The starting design is an 84-residue minibinder that lays a β-sheet against its target, a YdhG-like domain-containing protein from Ilyobacter.

Target sequence: MLIENKKIPELIRNSCEIVDRLNKQFGEVTKDEEWKEEYGYWIKENEKYGLWFGMHFGIWNTFGFPLCFSINQKESDDFSKIKLLLDSQGYKSHLYKYADNYHELVVPVRKTHFKNPKVENEIGEIIREIIEILEKNIT

Starting binder sequence: MVTVRIKYSPATVLVDVKYKGKWIEREAELGKPGEVVVEVDDVSVPLNVFTFDANGQLLNFAQIKPKPDGDNVYDLRKARRRRR

Backbone model:
């Protein structure tokens, strides 16, 4: 049977290409042999926080966007301040639950220009803005 | 070189596998469980596997790191959550 709509398969291919172009190093792969639900990498990770970029099946199924940033905090599960600051910069965000006391704060990437060569520049600017918020408010 | 077998559900009509920056695409017969077989020459490079139903909706998405010395049979119908 032929697939009726190639929109989602094409979106996935384009999203993977964007992730690959932004990640000039190998993406993070767990050392254990368990399979994952994500295609992405950690942009920054330190003792206070992590910033991840990529495609996550669970997040996509829950919120409807294929590409996102995900923020963790190492010593707190309270994202109230960071969420307000992101909102003030025009970045809507959502809490994604991994466990009762472990969430990550997810910021969607708009999909309007996945084939646009300038989309990587736009994502790069978002990265810099999010990192500035995190550095000033978690560190 | 290892052989990786990836089992998918009967709802699947399309399987996309990304390996070493390239796409391997296979059509599947609706209503039958099946598998795609991939020959992997470098076990340090993961496989990224996407399956789709007849409407083009994503059924499964997984990243698989093949074992150099073991059976490489993966069942996409069984999801395992991992801590990040």
């Amino acid at each position: 049977m032929l697939i009726e709509n190639k929109k989602i398969p094409e979106l996935i291919r384009n999203s993977c290409e964007i992730v690959d172009r932004l990640n000039k190093q190998f993406g993070e792969v767990t050392k254990d042999e368990e399979w994952k639900e994500e295609y992405g990498y950690w942009i920054k990770e330190n003792e206070k926080y992590g910033l991840w970029f990529g495609m996550h099946f669970g997040i996509w199924n829950t919120f409807g966007f294929p590409l996102c940033f995900s923020i963790n905090q190492k010593e707190s599960d309270d994202f109230s301040k960071i969420k307000l600051l992101l909102d003030s910069q025009g970045y809507k965000s959502h809490l994604y639950k991994y466990a009762d006391n472990y969430h990550e704060l997810v910021v969607p990437v708009r999909k309007t220009h996945f084939k646009n060569p300038k989309v990587e520049n736009e994502i790069g600017e978002i990265i810099r803005e999010i990192i500035e918020i995190l550095e000033k408010n978690i560190t | 070189m290892v052989t990786v077998r990836i089992k998918y559900s009967p709802a699947t009509v399309l399987v996309d596998v990304k390996y070493k920056g390239k796409w391997i695409e296979r059509e599947a017969e609706l209503g039958k469980p099946g598998e795609v077989v991939v020959e992997v020459d470098d076990v340090s490079v993961p496989l990224n596997v996407f399956t789709f139903d007849a409407n083009g909706q994503l059924l499964n998405f997984a990243q698989i790191k093949p074992k150099p010395d073991g059976d490489n049979v993966y069942d996409l119908r069984k999801a395992r959550r991992r801590r990040r």

All structures and outcomes here come from computational prediction, not from an assay.

At the centre, binder F50, F52 and L58 cover a hydrophobic patch formed by target I8, P9, I12, C16, M55 and F57. Beside them, binder W23 rests on target R13 and C16, among salt bridges from binder D16 and E25 to target R13 and from binder K18 to target D20. Binder F61 lies across target E37, E38, Y39 and F57. One edge of the binder meets the target's N-terminus, while the other meets the loop around target W35, with the binder's terminal R84 reaching target E38 and E104.

Each trial is compared with the parent sequence, meaning the best design so far, and every change is to the binder.

Trial 1 applies F52Q/Q63E, and binding is predicted to go down. Binder F52 covers target I8, P9 and I12, whereas the polar glutamine keeps only P9. Binder E63 gains a salt bridge and a backbone hydrogen bond with target K36, but the binder shifts, and its D16 loses the salt bridge to target R13. Lost hydrophobic cover plausibly outweighs the new charge pair, although the two changes are not separated here.

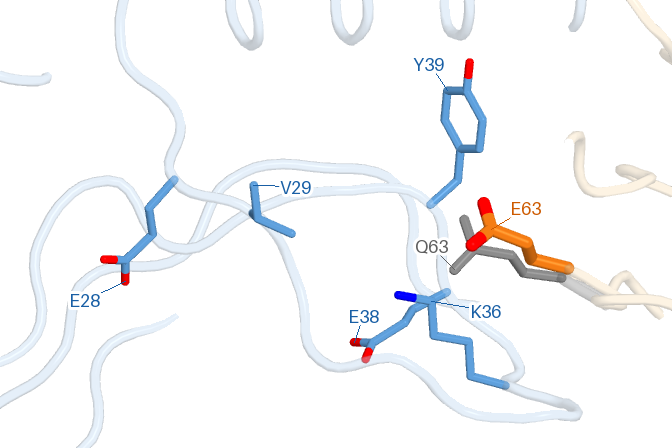
Q63E is shown near target E28, V29, K36, E38 and Y39, with the old side chain in gray, the new one in orange and the target residues in blue. Only one of the repeated predictions is pictured each time, with dashes for its possible hydrogen bonds; the text counts only contacts that most of the models share.

In trial 2, F52D seems to diminish predicted affinity sharply. The modelled binder has no reliable placement, so no new contacts can be read. The likely cause is that a short, charged side chain cannot replace a ring against target I8, P9 and I12, where it would shed water without finding a partner.

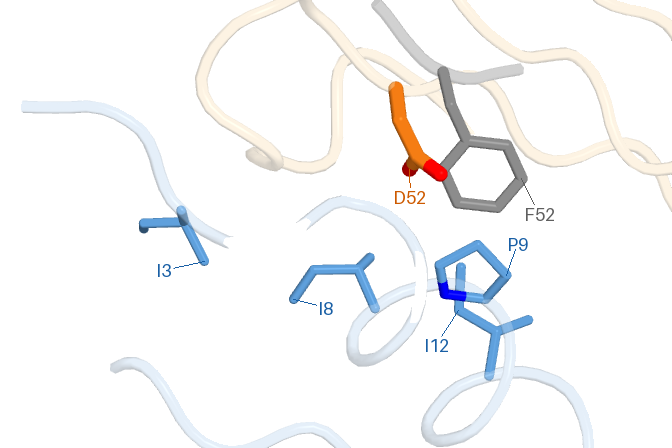
F52D is shown with target I3, I8, P9 and I12.

Trial 3 is V13I, and binding-wise the variant is predicted to be essentially unchanged. Isoleucine keeps the valine's contact with target I3 and also reaches target M1. Extra packing against a probably mobile chain end appears to be worth little, and the change is not kept.

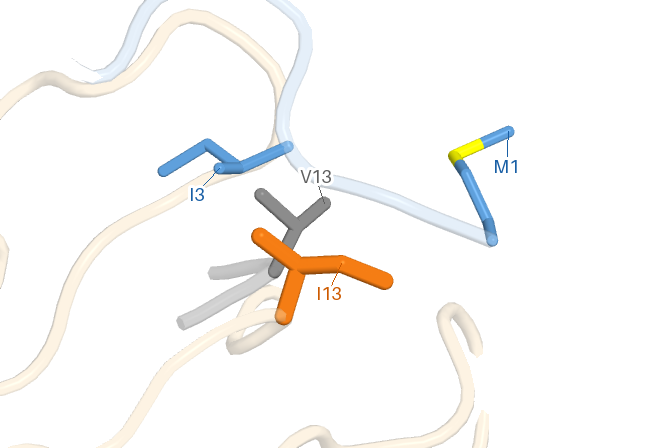
V13I is shown with target M1 and I3.

For this binder, W23Y in trial 4 is predicted to hinder binding severely. The tryptophan spans target R13 and C16, while the tyrosine variant cannot be placed on the target with any certainty. An aromatic ring alone is apparently not enough; the broader indole may be needed to lie along the arginine and cover the cysteine together.

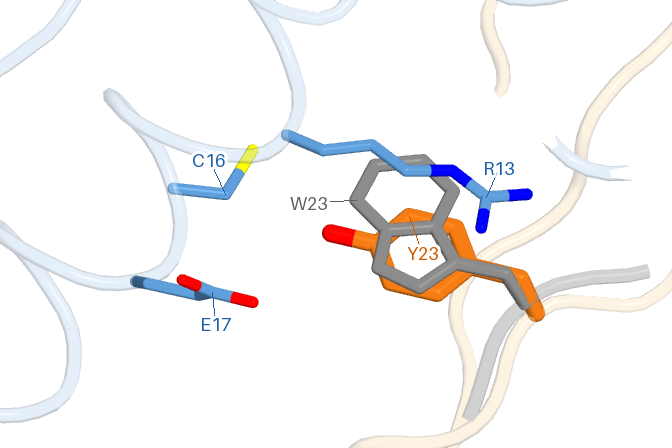
W23Y is shown with target R13, C16 and E17.

Trial 5, K18Q, is expected to weaken the complex greatly. The lysine runs along target C16 and Y39 and ends in a salt bridge with target D20. Glutamine, shorter and neutral, only grazes D20 and Y39, which suggests that both reach and positive charge matter here.

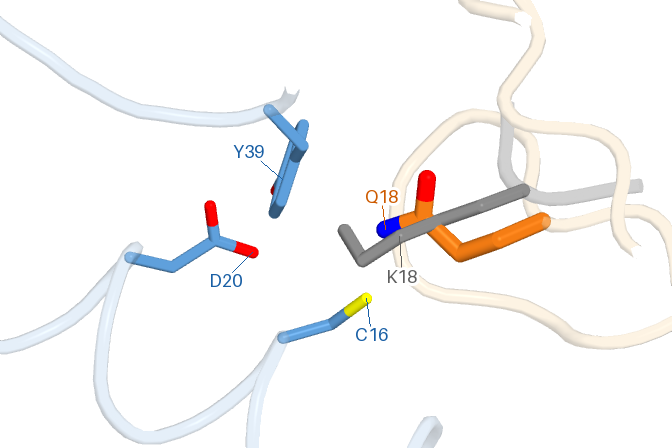
K18Q is shown with target C16, D20 and Y39.

If L30W/K65D is applied, as in trial 6, predicted binding falls steeply. Binder W30 touches target M1 just as the leucine does, while position 65 trades a contact with target V29 for a salt bridge to target K31. These contacts do not explain the loss. An added acid near the target's glutamate-rich loop may be unfavorable, but neither change is tested alone.

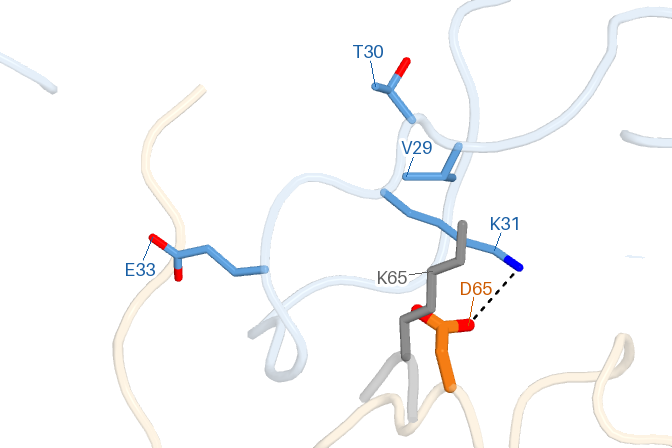
K65D is shown with target V29, T30, K31 and E33.

In trial 7, P46M/R80N seems to leave predicted affinity intact. Binder position 46 goes from no stable contact to brushing target E28 and V29. Binder N80 rests on target W35 and hydrogen-bonds to its backbone, where the arginine makes only a glancing approach. Other contacts form along that loop, while binder L14 leaves target P9. With no net benefit, the starting design remains the parent sequence.

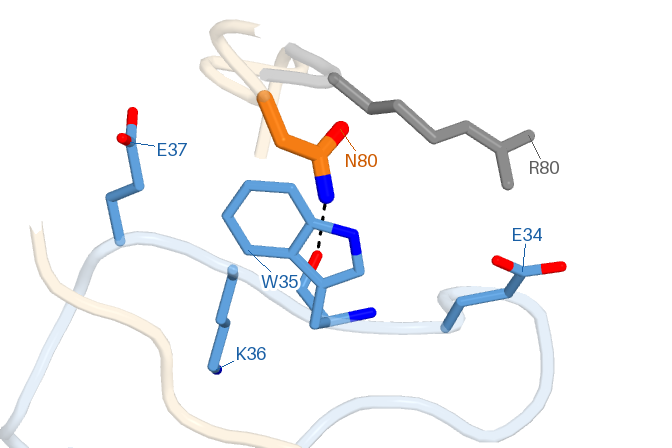
R80N is shown with target E34, W35, K36 and E37.

Binding-wise, the A54G variant of trial 8 is computed to be about level with the parent sequence. The alanine's backbone hydrogen bond to target E4 gives way to faint contact with target I3 and E4, and binder I64 picks up target W35. Either that bond contributes little or the new packing offsets it. The change is set aside.

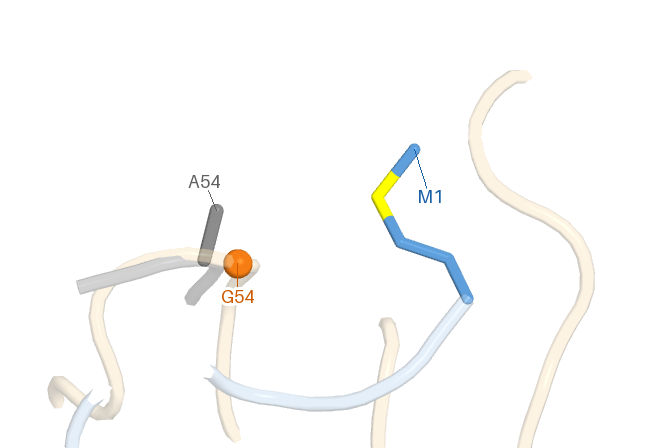
A54G is shown with target M1.

Trial 9 makes E27Q, which is predicted to hinder binding. The glutamate only skims target L2, and the glutamine has no lasting contact, so direct interactions do not account for the result. A longer-range effect of removing the charge is possible.

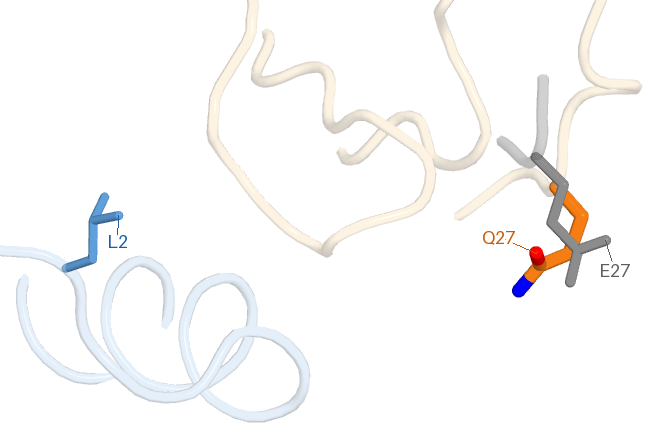
E27Q is shown with target L2.

Trial 10, F61M, is expected to strengthen the complex. Methionine retains the contacts with target E37, E38 and F57 and exchanges target Y39 for M55. Its flexible chain may fit toward the hydrophobic patch better than a rigid ring does. Among the accompanying adjustments, binder I64 meets target W35 and binder F52 reaches target I3, while binder L14 and Q63 lose packing on target P9 and K36, respectively. F61M joins the parent sequence.

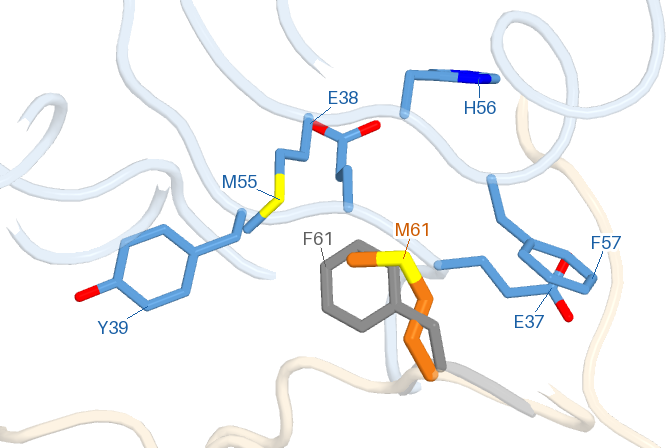
F61M is shown with target E37, E38, Y39, M55, H56 and F57.

If F52Y is applied, as in trial 11, binding is predicted to go up. Tyrosine gives up target I3 but still covers target I8, P9 and I12, and elsewhere binder E27 gains a hydrogen bond to the backbone of target M1. Set against glutamine and aspartate, this suggests that the site accepts a polar group provided the ring remains. The hydroxyl has no evident partner, so the source of the gain is uncertain. F52Y is carried forward with F61M.

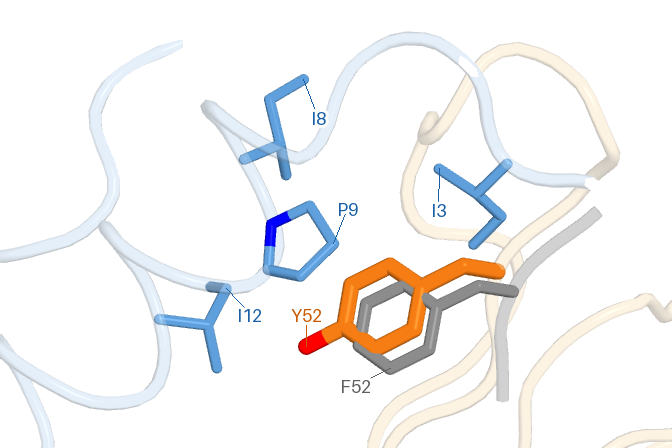
F52Y is shown with target I3, I8, P9 and I12.

In trial 12, R80P seems to leave modelled affinity where it is. In the current parent sequence, binder R80 forms a salt bridge with target E33, hydrogen-bonds to the backbone of target W35 and lies against W35 and E37. Proline keeps only the packing, so those polar links appear dispensable, perhaps because water competes for them. The parent sequence keeps its arginine.

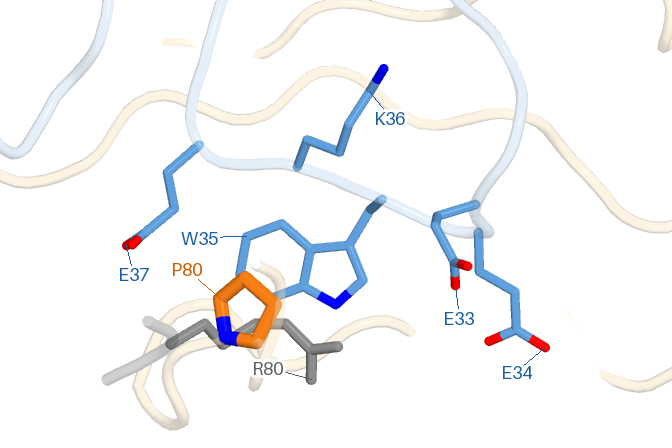
R80P is shown with target E33, E34, W35, K36 and E37.

Trial 13 is R80F, and binding-wise this variant is predicted to be about the same. Phenylalanine loses the arginine's polar links and sits only loosely by target W35 and K36. New hydrogen bonds, from binder W23 to target E17 and between the backbones of binder Q63 and target W35, may compensate, though binder E27 and L58 also lose contacts. The change is not adopted.

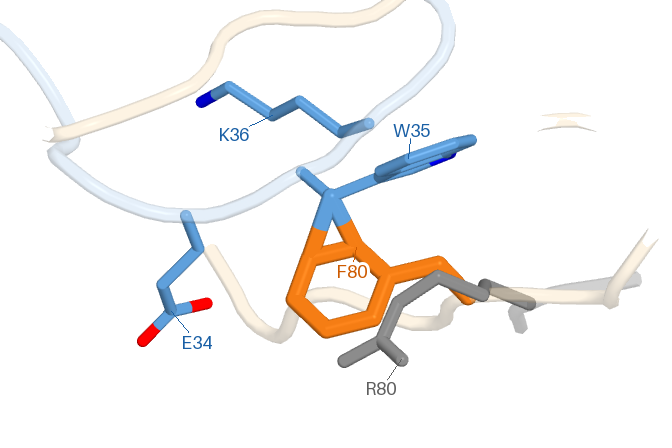
R80F is shown with target E34, W35 and K36, with the old binder laid onto the new pose.

For this binder, L59Y in trial 14 is computed to hinder binding. The leucine lies at the fringe of target F57, and the tyrosine finds no consistent partner. Binder L14 regains target P9, but binder F50 loses target M55 and binder E27 loses target M1. The cost may therefore be indirect, with the larger ring disturbing how the sheet sits.

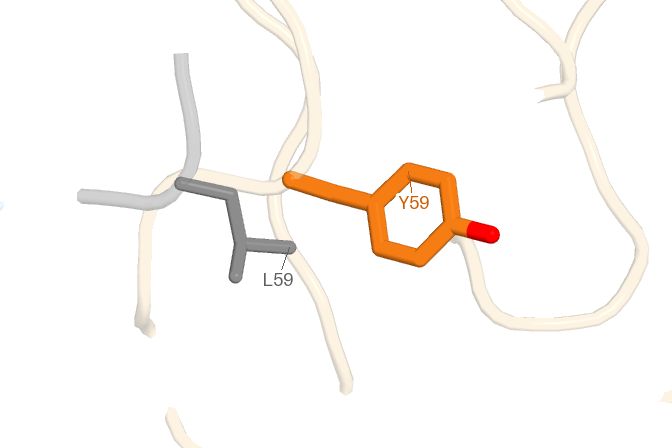
L59Y is shown with no target residue close enough to be drawn.

Trial 15, A54V/N60R, is expected to strengthen the complex with the target. Binder position 54 stays marginal, near target I3, while R60 settles against target F57, which the asparagine scarcely reaches. Arginine's long chain and flat, charged end suit an aromatic neighbour. Binder E25 also gains a salt bridge to target K6, as binder E27 releases target M1. The F57 contact is a plausible cause, but neither change is isolated. Both enter the parent sequence.

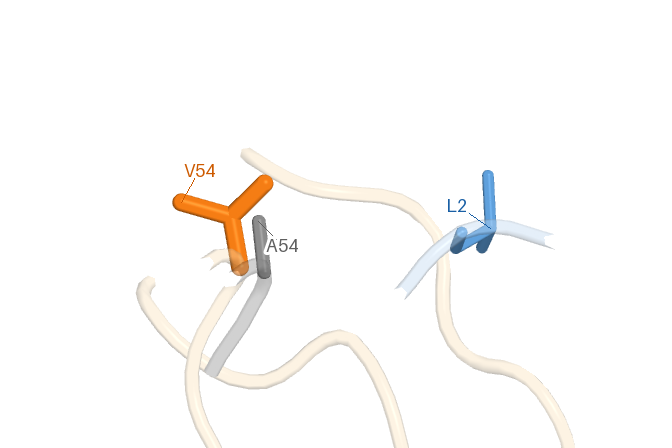
A54V is shown with target L2.

If R80W/R82I is applied, as in trial 16, predicted binding stays flat. Binder W80 touches target W35 but lacks the arginine's hydrogen bonds to target W35 and E37. Binder I82 turns a slight contact with target Y98 into real packing, while binder R84 loses hydrogen bonds to target S70 and Y102. Gains and losses may cancel, and the pair is not kept.

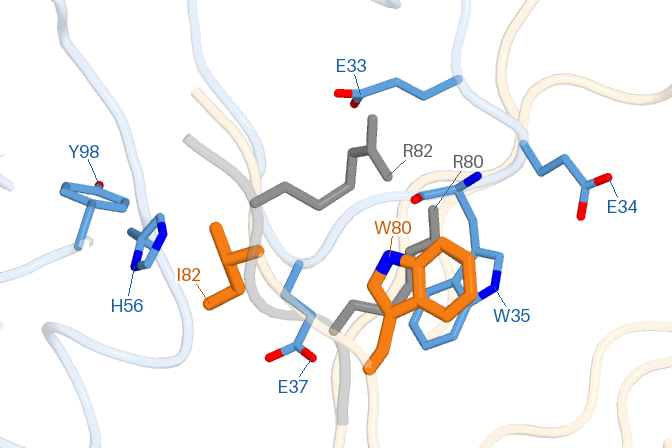
R80W/R82I is shown with target E33, E34, W35, E37, H56 and Y98.

The best design overall is F52Y/A54V/N60R/F61M. It is predicted to bind far better than the starting design, and its interface is modelled with confidence.

Final binder sequence: MVTVRIKYSPATVLVDVKYKGKWIEREAELGKPGEVVVEVDDVSVPLNVFTYDVNGQLLRMAQIKPKPDGDNVYDLRKARRRRR

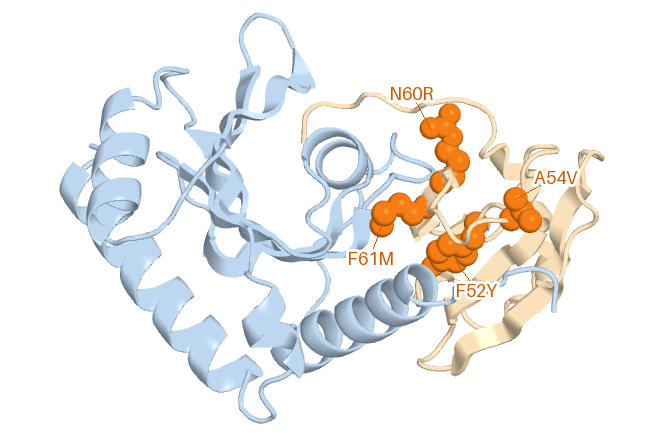
The whole final complex is shown with the target in pale blue, the binder in pale orange and the side chains that differ from the start as orange spheres.

The predictions favor a binder that covers the target's hydrophobic patch and pairs with the charges beside it. Binder position 52 calls for an aromatic ring over target I8, P9 and I12, with tyrosine the best of those tried. Position 23 favors tryptophan against target R13 and C16, and position 18 a long, positive side chain reaching target D20. At position 61, flexible methionine is preferred to phenylalanine beside target M55 and F57, and arginine at 60 is favored when introduced with valine at 54. Binder D16, F50 and R84 hold their main contacts in both the starting and final designs, but are never varied.

The predictions argue against non-aromatic polar residues at binder position 52, a smaller ring at 23, neutralizing K18 or E27, tyrosine at 59, and the L30W/K65D pair. Binder position 80 tolerates very different side chains without benefit, and extra reach at 13 adds nothing evident. New salt bridges to the loop around target W35 do not rescue the variants that form them, so the predictions favor preserving and refining the central packing ahead of adding contacts at the rim.